Biochemist: The target is small ribosomal subunit protein bS6 from Cyanophyceae: MSHSYELVYILRPDLTEEQVQQVVNKYRDLLIEQKAEDVQIKIWGKRRLAYPIAKHQDGTYVQVNYTGDGTQVAPVERAMRLSDEVIRYLTIKLEEKKSAAKASESAQADKAEV

The starting nanobody, numbered sequentially, is: ELQLVESGGGLVQAGGSLTVSCAASGFTSGIDVMGWSRQAPGKERELVAAIYLGVVTGYADTVKGRFTISRDNAKNTLYLQMNSLKPEDTAMYYCAASKGRGDYIYGGNFDYWGQGTQVTVSG

Co-folded model of the target and the binder:
Amino acid sequence: MSHSYELVYILRPDLTEEQVQQVVNKYRDLLIEQKAEDVQIKIWGKRRLAYPIAKHQDGTYVQVNYTGDGTQVAPVERAMRLSDEVIRYLTIKLEEKKSAAKASESAQADKAEV
Amino acid sequence: ELQLVESGGGLVQAGGSLTVSCAASGFTSGIDVMGWSRQAPGKERELVAAIYLGVVTGYADTVKGRFTISRDNAKNTLYLQMNSLKPEDTAMYYCAASKGRGDYIYGGNFDYWGQGTQVTVSG
């Protein structure tokens, strides 16, 4: 059963743009290795944090959307928890999409008629 | 205890705009997710918009491009700007929030809820 997932993570603010891209690529590759599909990444850039984290007032926000069966979440979050670059992360399981497969059945009207 | 109080609801004509607000008080540190859900009469409550970690926003398809969620972190206040309103946007709008890391946000499950503010779109 596949669901859409959204991963938001915050990198410490002192990384260069090149270092940010390297980290983003690392987690993208890990998701693909864990069989995630449809991986979409948006780098929001440096923002003020909602509350201080480890003395940082700012952080670089990255948003990742992907499709998976949930087995991707634990390995990715564990890698983030062990990293030096990620100061916060949050995975959201989105509701299963109601595909348009809905029209496949129905038809049986009675018939008679006629 | 985290408390959420909505305000700003009211009656508005179709095509119009309205902003609803949610003031958070009490233990407000560590709020990872805030959002707006709505419930129309006879329907299930649906997540309309959410803001994650104070910055990253997500929207239901039915409101994307018309609604904007934002949060003033200094005031602990969440906003929903609603533009181009339609009669089907008529609902009770609830502010909601969660603290935690990843395991409370399946399907729009929030730990804390406000009492709601009514938005009615006529025309």

Structural biologist: However plausible they seem, all the structures and binding effects here are computed predictions, not measurements.

Biochemist: The first trial swaps Val33→Leu/Arg101→Lys in the binder's CDR1 and CDR3. What happens?

Structural biologist: Val33 grazes target Leu90, and Arg101 sits near the like charge of target Arg88. The modelled interface deteriorates, so the start remains the baseline. The variant cannot be placed reliably on the target, which leaves the cause open.

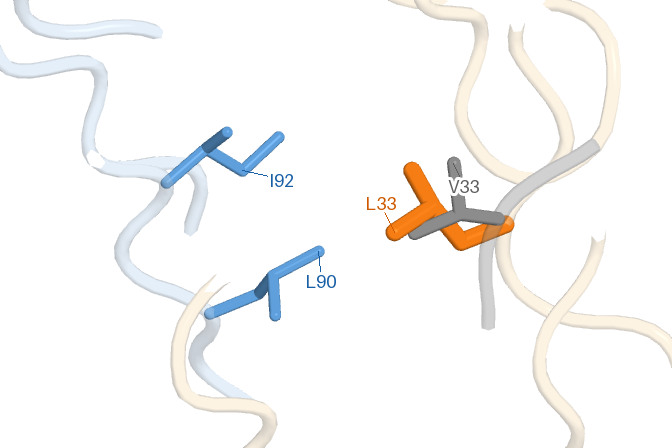
Val33→Leu beside target Leu90 and Ile92, with the old side chain gray, the new one orange and target residues blue. Here and below, any dashes link polar atoms that lie close in one sampled model; some don't hold up in repeat predictions, and the text doesn't count them.

Biochemist: What about Tyr106→Trp/Gly107→Arg in CDR3?

Structural biologist: Tyr106 brushes target Lys93, and Gly107 hydrogen-bonds to it, backbone to backbone. This variant is less likely to bind, by the model, and has no dependable pose. Replacing a flexible glycine may disturb that pairing, but the larger tryptophan could also be responsible.

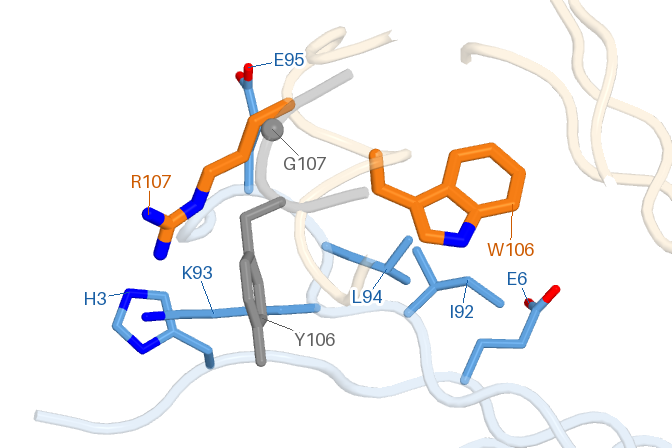
Tyr106→Trp/Gly107→Arg laid onto the earlier pose, near target Ile92, Lys93, Leu94 and Glu95.

Biochemist: And Ser29→Phe/Gly58→Arg, in CDR1 and CDR2?

Structural biologist: Neither original residue has a lasting contact with the target. The modelled interface improves greatly, and this becomes the baseline. The binder shifts, with Phe29 resting on target Tyr51, while Arg58 forms a salt bridge to target Glu6 and lies against Leu94. Both aromatic packing and charge pairing plausibly help, though their shares cannot be separated.

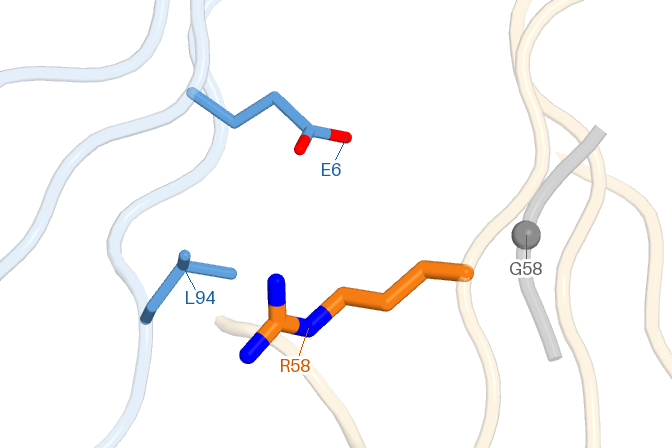
Gly58→Arg with target Glu6 and Leu94.

Biochemist: How does Tyr52→Phe/Asn109→Leu fare on that baseline?

Structural biologist: Tyr52 in CDR2 lies across target Glu6, Val8, Leu90 and Ile92, while Asn109 in CDR3 has no regular partner. The modelled interface deteriorates. In a shifted pose, Phe52 loses target Leu90, Leu109 only skims target Ile92, and binder Leu53 stops packing against target Tyr61. The tyrosine hydroxyl may suit this partly polar patch, but the second swap clouds that reading.

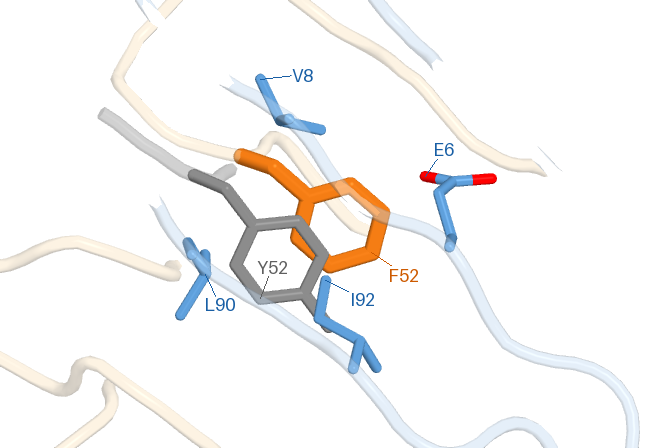
Tyr52→Phe among target Glu6, Val8, Leu90 and Ile92.

Biochemist: What comes of Asp32→Val/Gly102→Lys?

Structural biologist: Asp32 in CDR1 hydrogen-bonds to target Tyr51, forms a salt bridge with Arg88 and touches Leu90. Gly102 in CDR3 just reaches target Glu77. By the model, the variant is far less likely to bind. No reliable pose emerges. Valine's side chain can make neither polar bond, a likely cost, although the lysine may contribute.

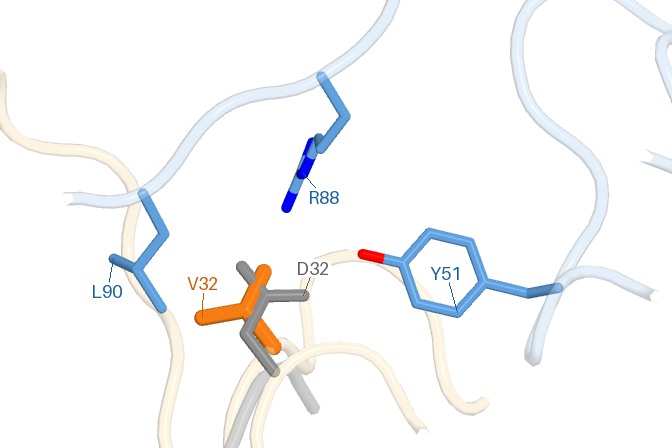
Asp32→Val beside target Tyr51, Arg88 and Leu90.

Biochemist: What does Asp103→Thr do by itself?

Structural biologist: Asp103 in CDR3 has no settled contact with the target. The modelled interface improves, giving a new baseline. The pose adjusts and Thr103 nestles against target Thr91 and Lys93. Binder Tyr104 gains a backbone hydrogen bond with target Thr91 and packing against Ile92, while binder Ile105 meets target Lys93. A compact, uncharged side chain probably lets the loop lie along this strand.

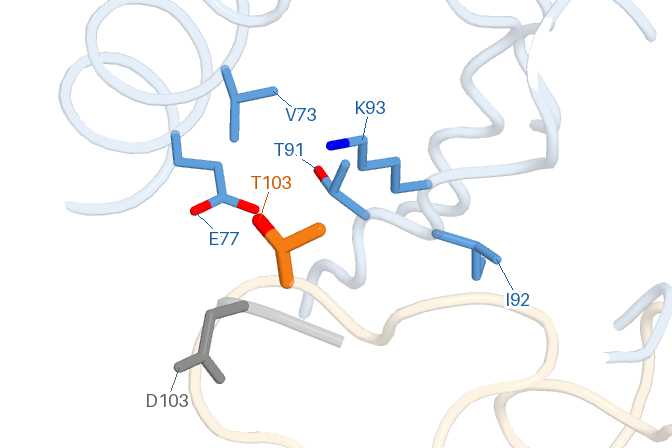
Asp103→Thr with target Val73, Glu77, Thr91, Ile92 and Lys93.

Biochemist: And Asp32→Tyr, back in CDR1?

Structural biologist: Asp32 still bonds to target Tyr51 and Arg88. Here the modelled interface deteriorates sharply. Tyr32 finds no stable partner, and the binder moves, losing packing against target Tyr51, Ile10 and Trp44 despite new contacts with Glu6 and Lys93. This lone swap suggests that the small acid anchors the loop in a way a neutral ring cannot.

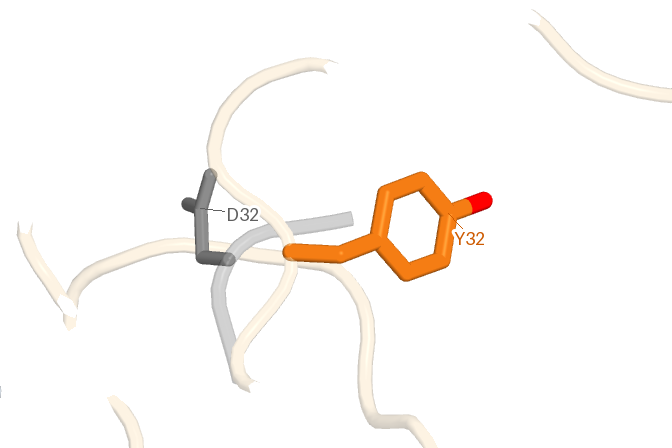
Asp32→Tyr with the old binder laid onto the new pose and no target residue near enough to draw.

Biochemist: How about Tyr52→Trp in CDR2?

Structural biologist: Tyr52 covers target Glu6, Val8, Leu90 and Ile92. The swap leaves the design much less likely to bind, by the model. Trp52 keeps only Leu90 of those partners, and as the pose changes, binder Val56 leaves target Gln63 and binder Ile105 leaves target Lys93. The double ring seems too bulky to sit as tyrosine does.

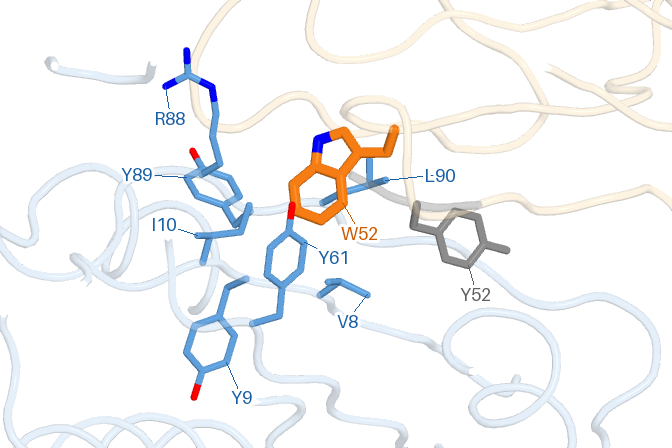
Tyr52→Trp near target Val8, Ile10, Tyr61, Arg88 and Leu90.

Biochemist: What follows from Thr103→Lys in CDR3?

Structural biologist: Thr103 rests against target Thr91 and Lys93. With lysine, the modelled interface deteriorates. Lys103 hardly reaches Thr91 in the altered pose, and binder Tyr104 loses its backbone bonds to both target residues, along with its packing against Ile92. Since threonine also outranks aspartate, the site appears to prefer a small neutral residue to either charge.

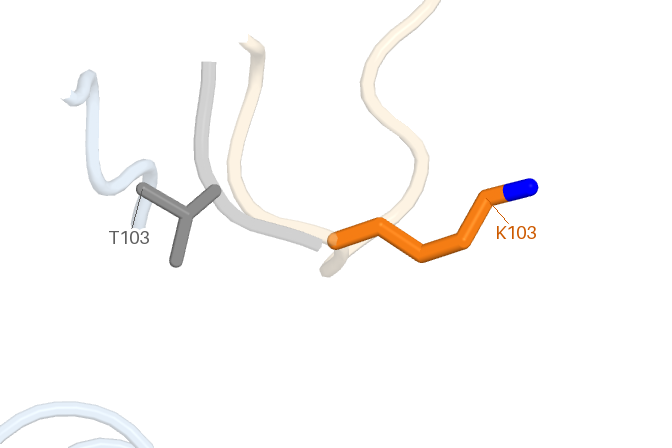
Thr103→Lys with the old binder laid onto the new pose and no target residue within drawing range.

Biochemist: What about Gly30→Val/Arg58→Leu?

Structural biologist: Gly30 in CDR1 lightly touches target Tyr51 and Arg88. Arg58 pairs with target Glu6 and lies against Leu94 and Val114. The model rates this variant less likely to bind. The pose shifts, and Val30 meets target Tyr51 as binder Phe29 loses it. Leu58 retains target Leu94 without the salt bridge, and other CDR2 contacts with target Arg47 and Gln63 go. The missing charge pair is a plausible cause, though not an isolated one.

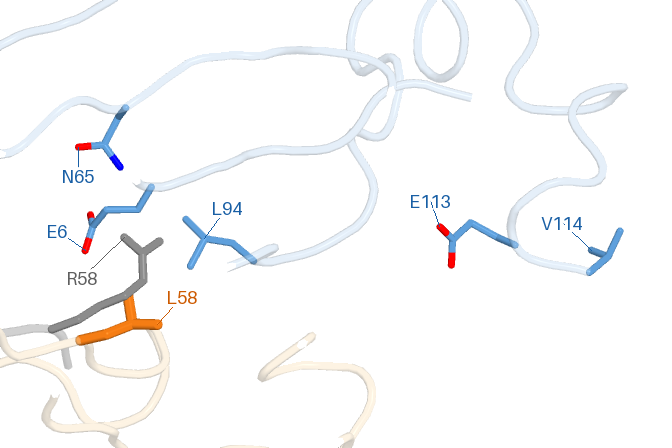
Arg58→Leu with target Glu6, Asn65, Leu94 and Val114.

Biochemist: And Ala50→Met in the binder's CDR2?

Structural biologist: That alanine makes no persistent contact with the target. The modelled interface deteriorates badly. Methionine makes none either, yet the binder moves and CDR3 loses packing against target Thr91, Lys93 and Leu94. Direct contacts don't explain this; the added bulk may disturb the binder's own loops.

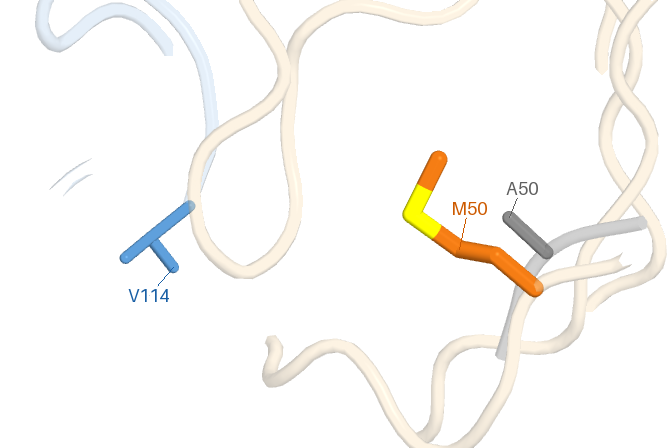
Binder Ala50→Met with target Val114.

Biochemist: How does Val56→Phe fare in the same loop?

Structural biologist: Val56 sits against target Val8, Trp44 and Gln63. Binding becomes less likely, by the model. Phe56 keeps those partners and adds target Tyr61, but the pose changes, parting binder Phe29 from target Tyr51 and binder Val55 from target Arg47. The ring apparently gains its own contact at the expense of others.

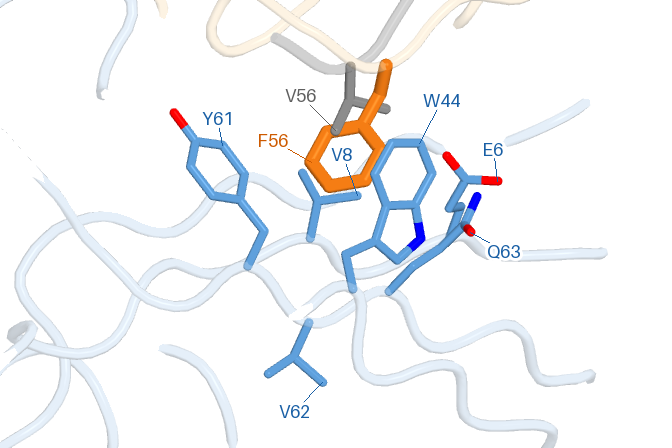
Val56→Phe among target Val8, Trp44, Tyr61 and Gln63.

Biochemist: What does Ile31→Phe do in CDR1?

Structural biologist: Ile31 only grazes target Tyr51. The modelled interface deteriorates. Phe31 makes the same glancing contact, and although the pose shifts, the contacts offer no clear reason.

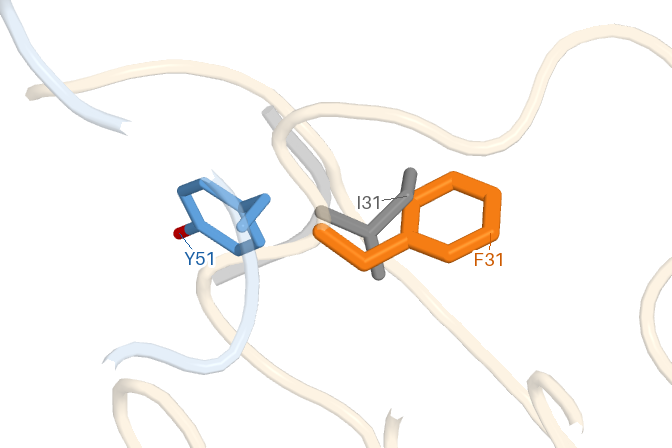
Ile31→Phe beside target Tyr51.

Biochemist: And Phe29→Thr/Ile105→Glu, in CDR1 and CDR3?

Structural biologist: Phe29 leans on target Tyr51, and Ile105 on target Lys93. The modelled interface improves, and both swaps join the baseline. Thr29 still packs against the tyrosine, so that contact needs no ring. Glu105 only brushes the lysine, though their opposite charges may attract. Neither swap can take the credit alone.

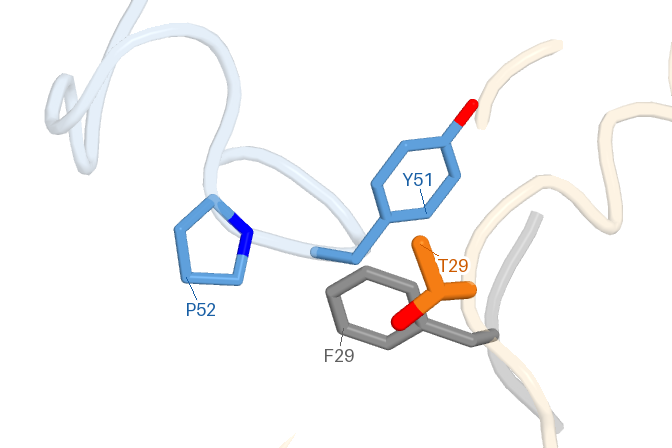
Phe29→Thr with target Tyr51 and Pro52.

Biochemist: What happens with Glu105→Asp?

Structural biologist: Glu105 has just that light contact with target Lys93. By the model, the aspartate variant is far less likely to bind. Asp105 has the same charge and also skims the lysine. Its shorter reach might matter, but the contacts don't account for so large an effect.

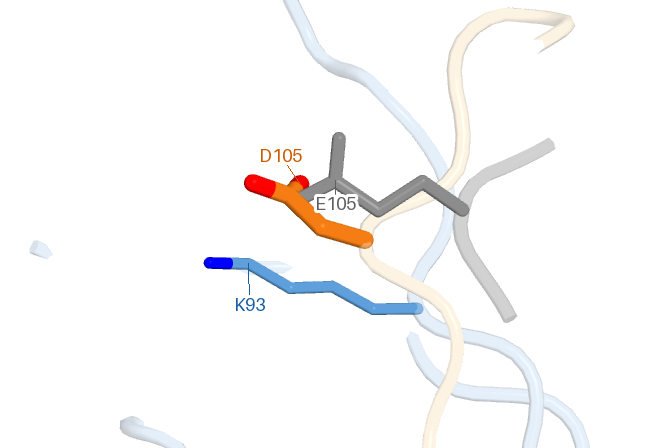
Glu105→Asp beside target Lys93.

Biochemist: How about Asp32→Phe/Val56→Leu?

Structural biologist: Asp32 bonds to target Tyr51 and Arg88, while Val56 touches target Val8, Trp44 and Gln63. The modelled interface deteriorates greatly. In a shifted pose, Phe32 trades both polar bonds for packing against target Leu90, and Leu56 loses target Gln63. The backbone of binder Gly30 picks up a hydrogen bond to target Arg88, apparently too little compensation. Losing the acid probably hurts, and extra bulk at position 56 may too.

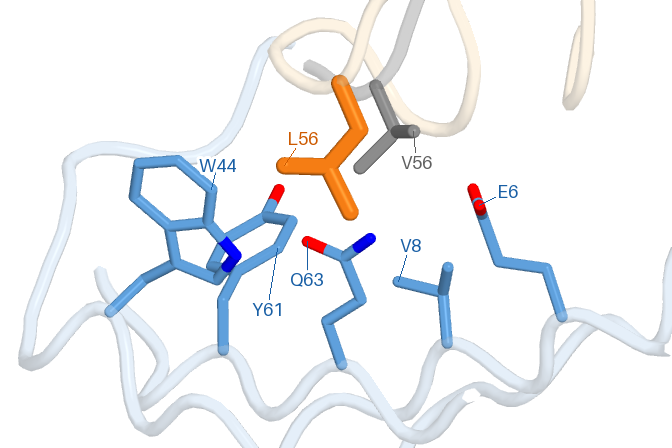
Val56→Leu among target Val8, Trp44, Tyr61 and Gln63.

Biochemist: What comes of Asp32→Glu/Thr57→Glu?

Structural biologist: Asp32 has those same partners, and Thr57 in CDR2 grazes target Trp44. The pair makes binding much less likely, by the model. Glu32 keeps the salt bridge to target Arg88 and packs against it and Leu90, but the Tyr51 hydrogen bond disappears as the binder moves. Glu57 has no consistent partner. Charge alone may be insufficient at position 32, although the second glutamate could share the blame.

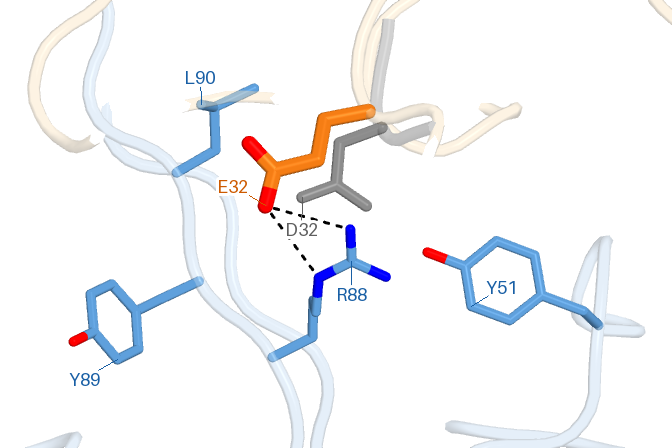
Asp32→Glu with target Tyr51, Arg88, Tyr89 and Leu90.

Biochemist: And Thr57→Ser/Arg58→Phe in CDR2?

Structural biologist: Thr57 brushes target Trp44, while Arg58 pairs with target Glu6 and rests on Leu94. The modelled interface deteriorates steeply. Neither new residue holds a contact, and in the changed pose binder Leu53 loses target Ile10 and Arg88, while binder Val55 loses target Arg47. This fits an anchoring role for arginine, though again it is not changed alone.

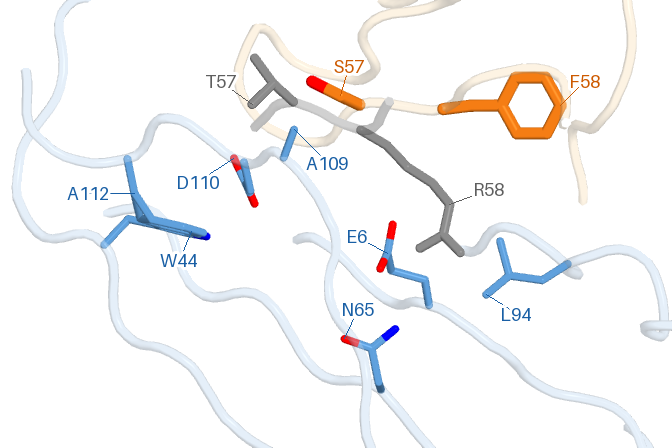
Thr57→Ser/Arg58→Phe near target Glu6, Trp44, Asn65 and Leu94.

Biochemist: Which design ranks best overall?

Structural biologist: The baseline carrying Ser29→Thr/Gly58→Arg/Asp103→Thr/Ile105→Glu relative to the start. By the model, it is far more likely to bind than the starting nanobody, and its interface is predicted with confidence.

Its sequence is: ELQLVESGGGLVQAGGSLTVSCAASGFTTGIDVMGWSRQAPGKERELVAAIYLGVVTRYADTVKGRFTISRDNAKNTLYLQMNSLKPEDTAMYYCAASKGRGTYEYGGNFDYWGQGTQVTVSG

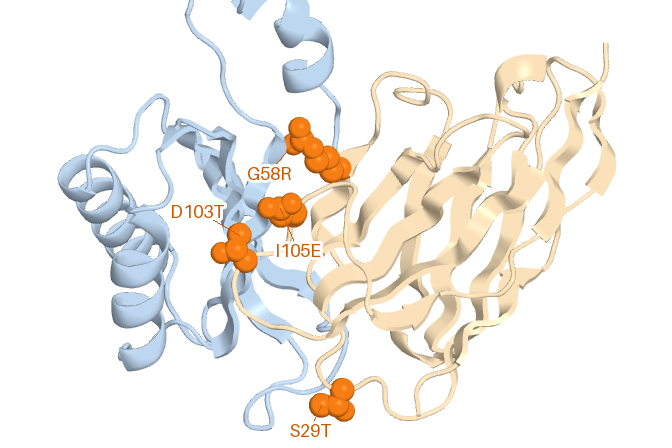
The whole final complex, with the target pale blue, the binder pale orange and side chains that differ from the start as orange spheres.

Biochemist: So what does this target want from a binder?

Structural biologist: The predictions favor a largely hydrophobic CDR2 lying across the target's strands. Binder Tyr52 covers target Leu90 and Ile92, binder Leu53 reaches target Val8, Ile10 and Tyr61, and binder Val55 and Val56 meet target Trp44. Around that patch they favor matched polar groups: a short acid at binder position 32 for target Tyr51 and Arg88, and probably arginine at 58 for target Glu6.

In CDR3, they favor a small neutral threonine at 103, with the backbones of binder Tyr104 and Tyr106 hydrogen-bonded along the target strand bearing Thr91 and Lys93. Glutamate is much preferred to aspartate at binder position 105, and threonine at 29 suffices to contact target Tyr51.

The predictions argue against replacing binder Asp32 or Arg58, putting a charge at 103, or adding bulk at 50, 52 or 56, where a larger side chain can shift the binder and cost contacts elsewhere.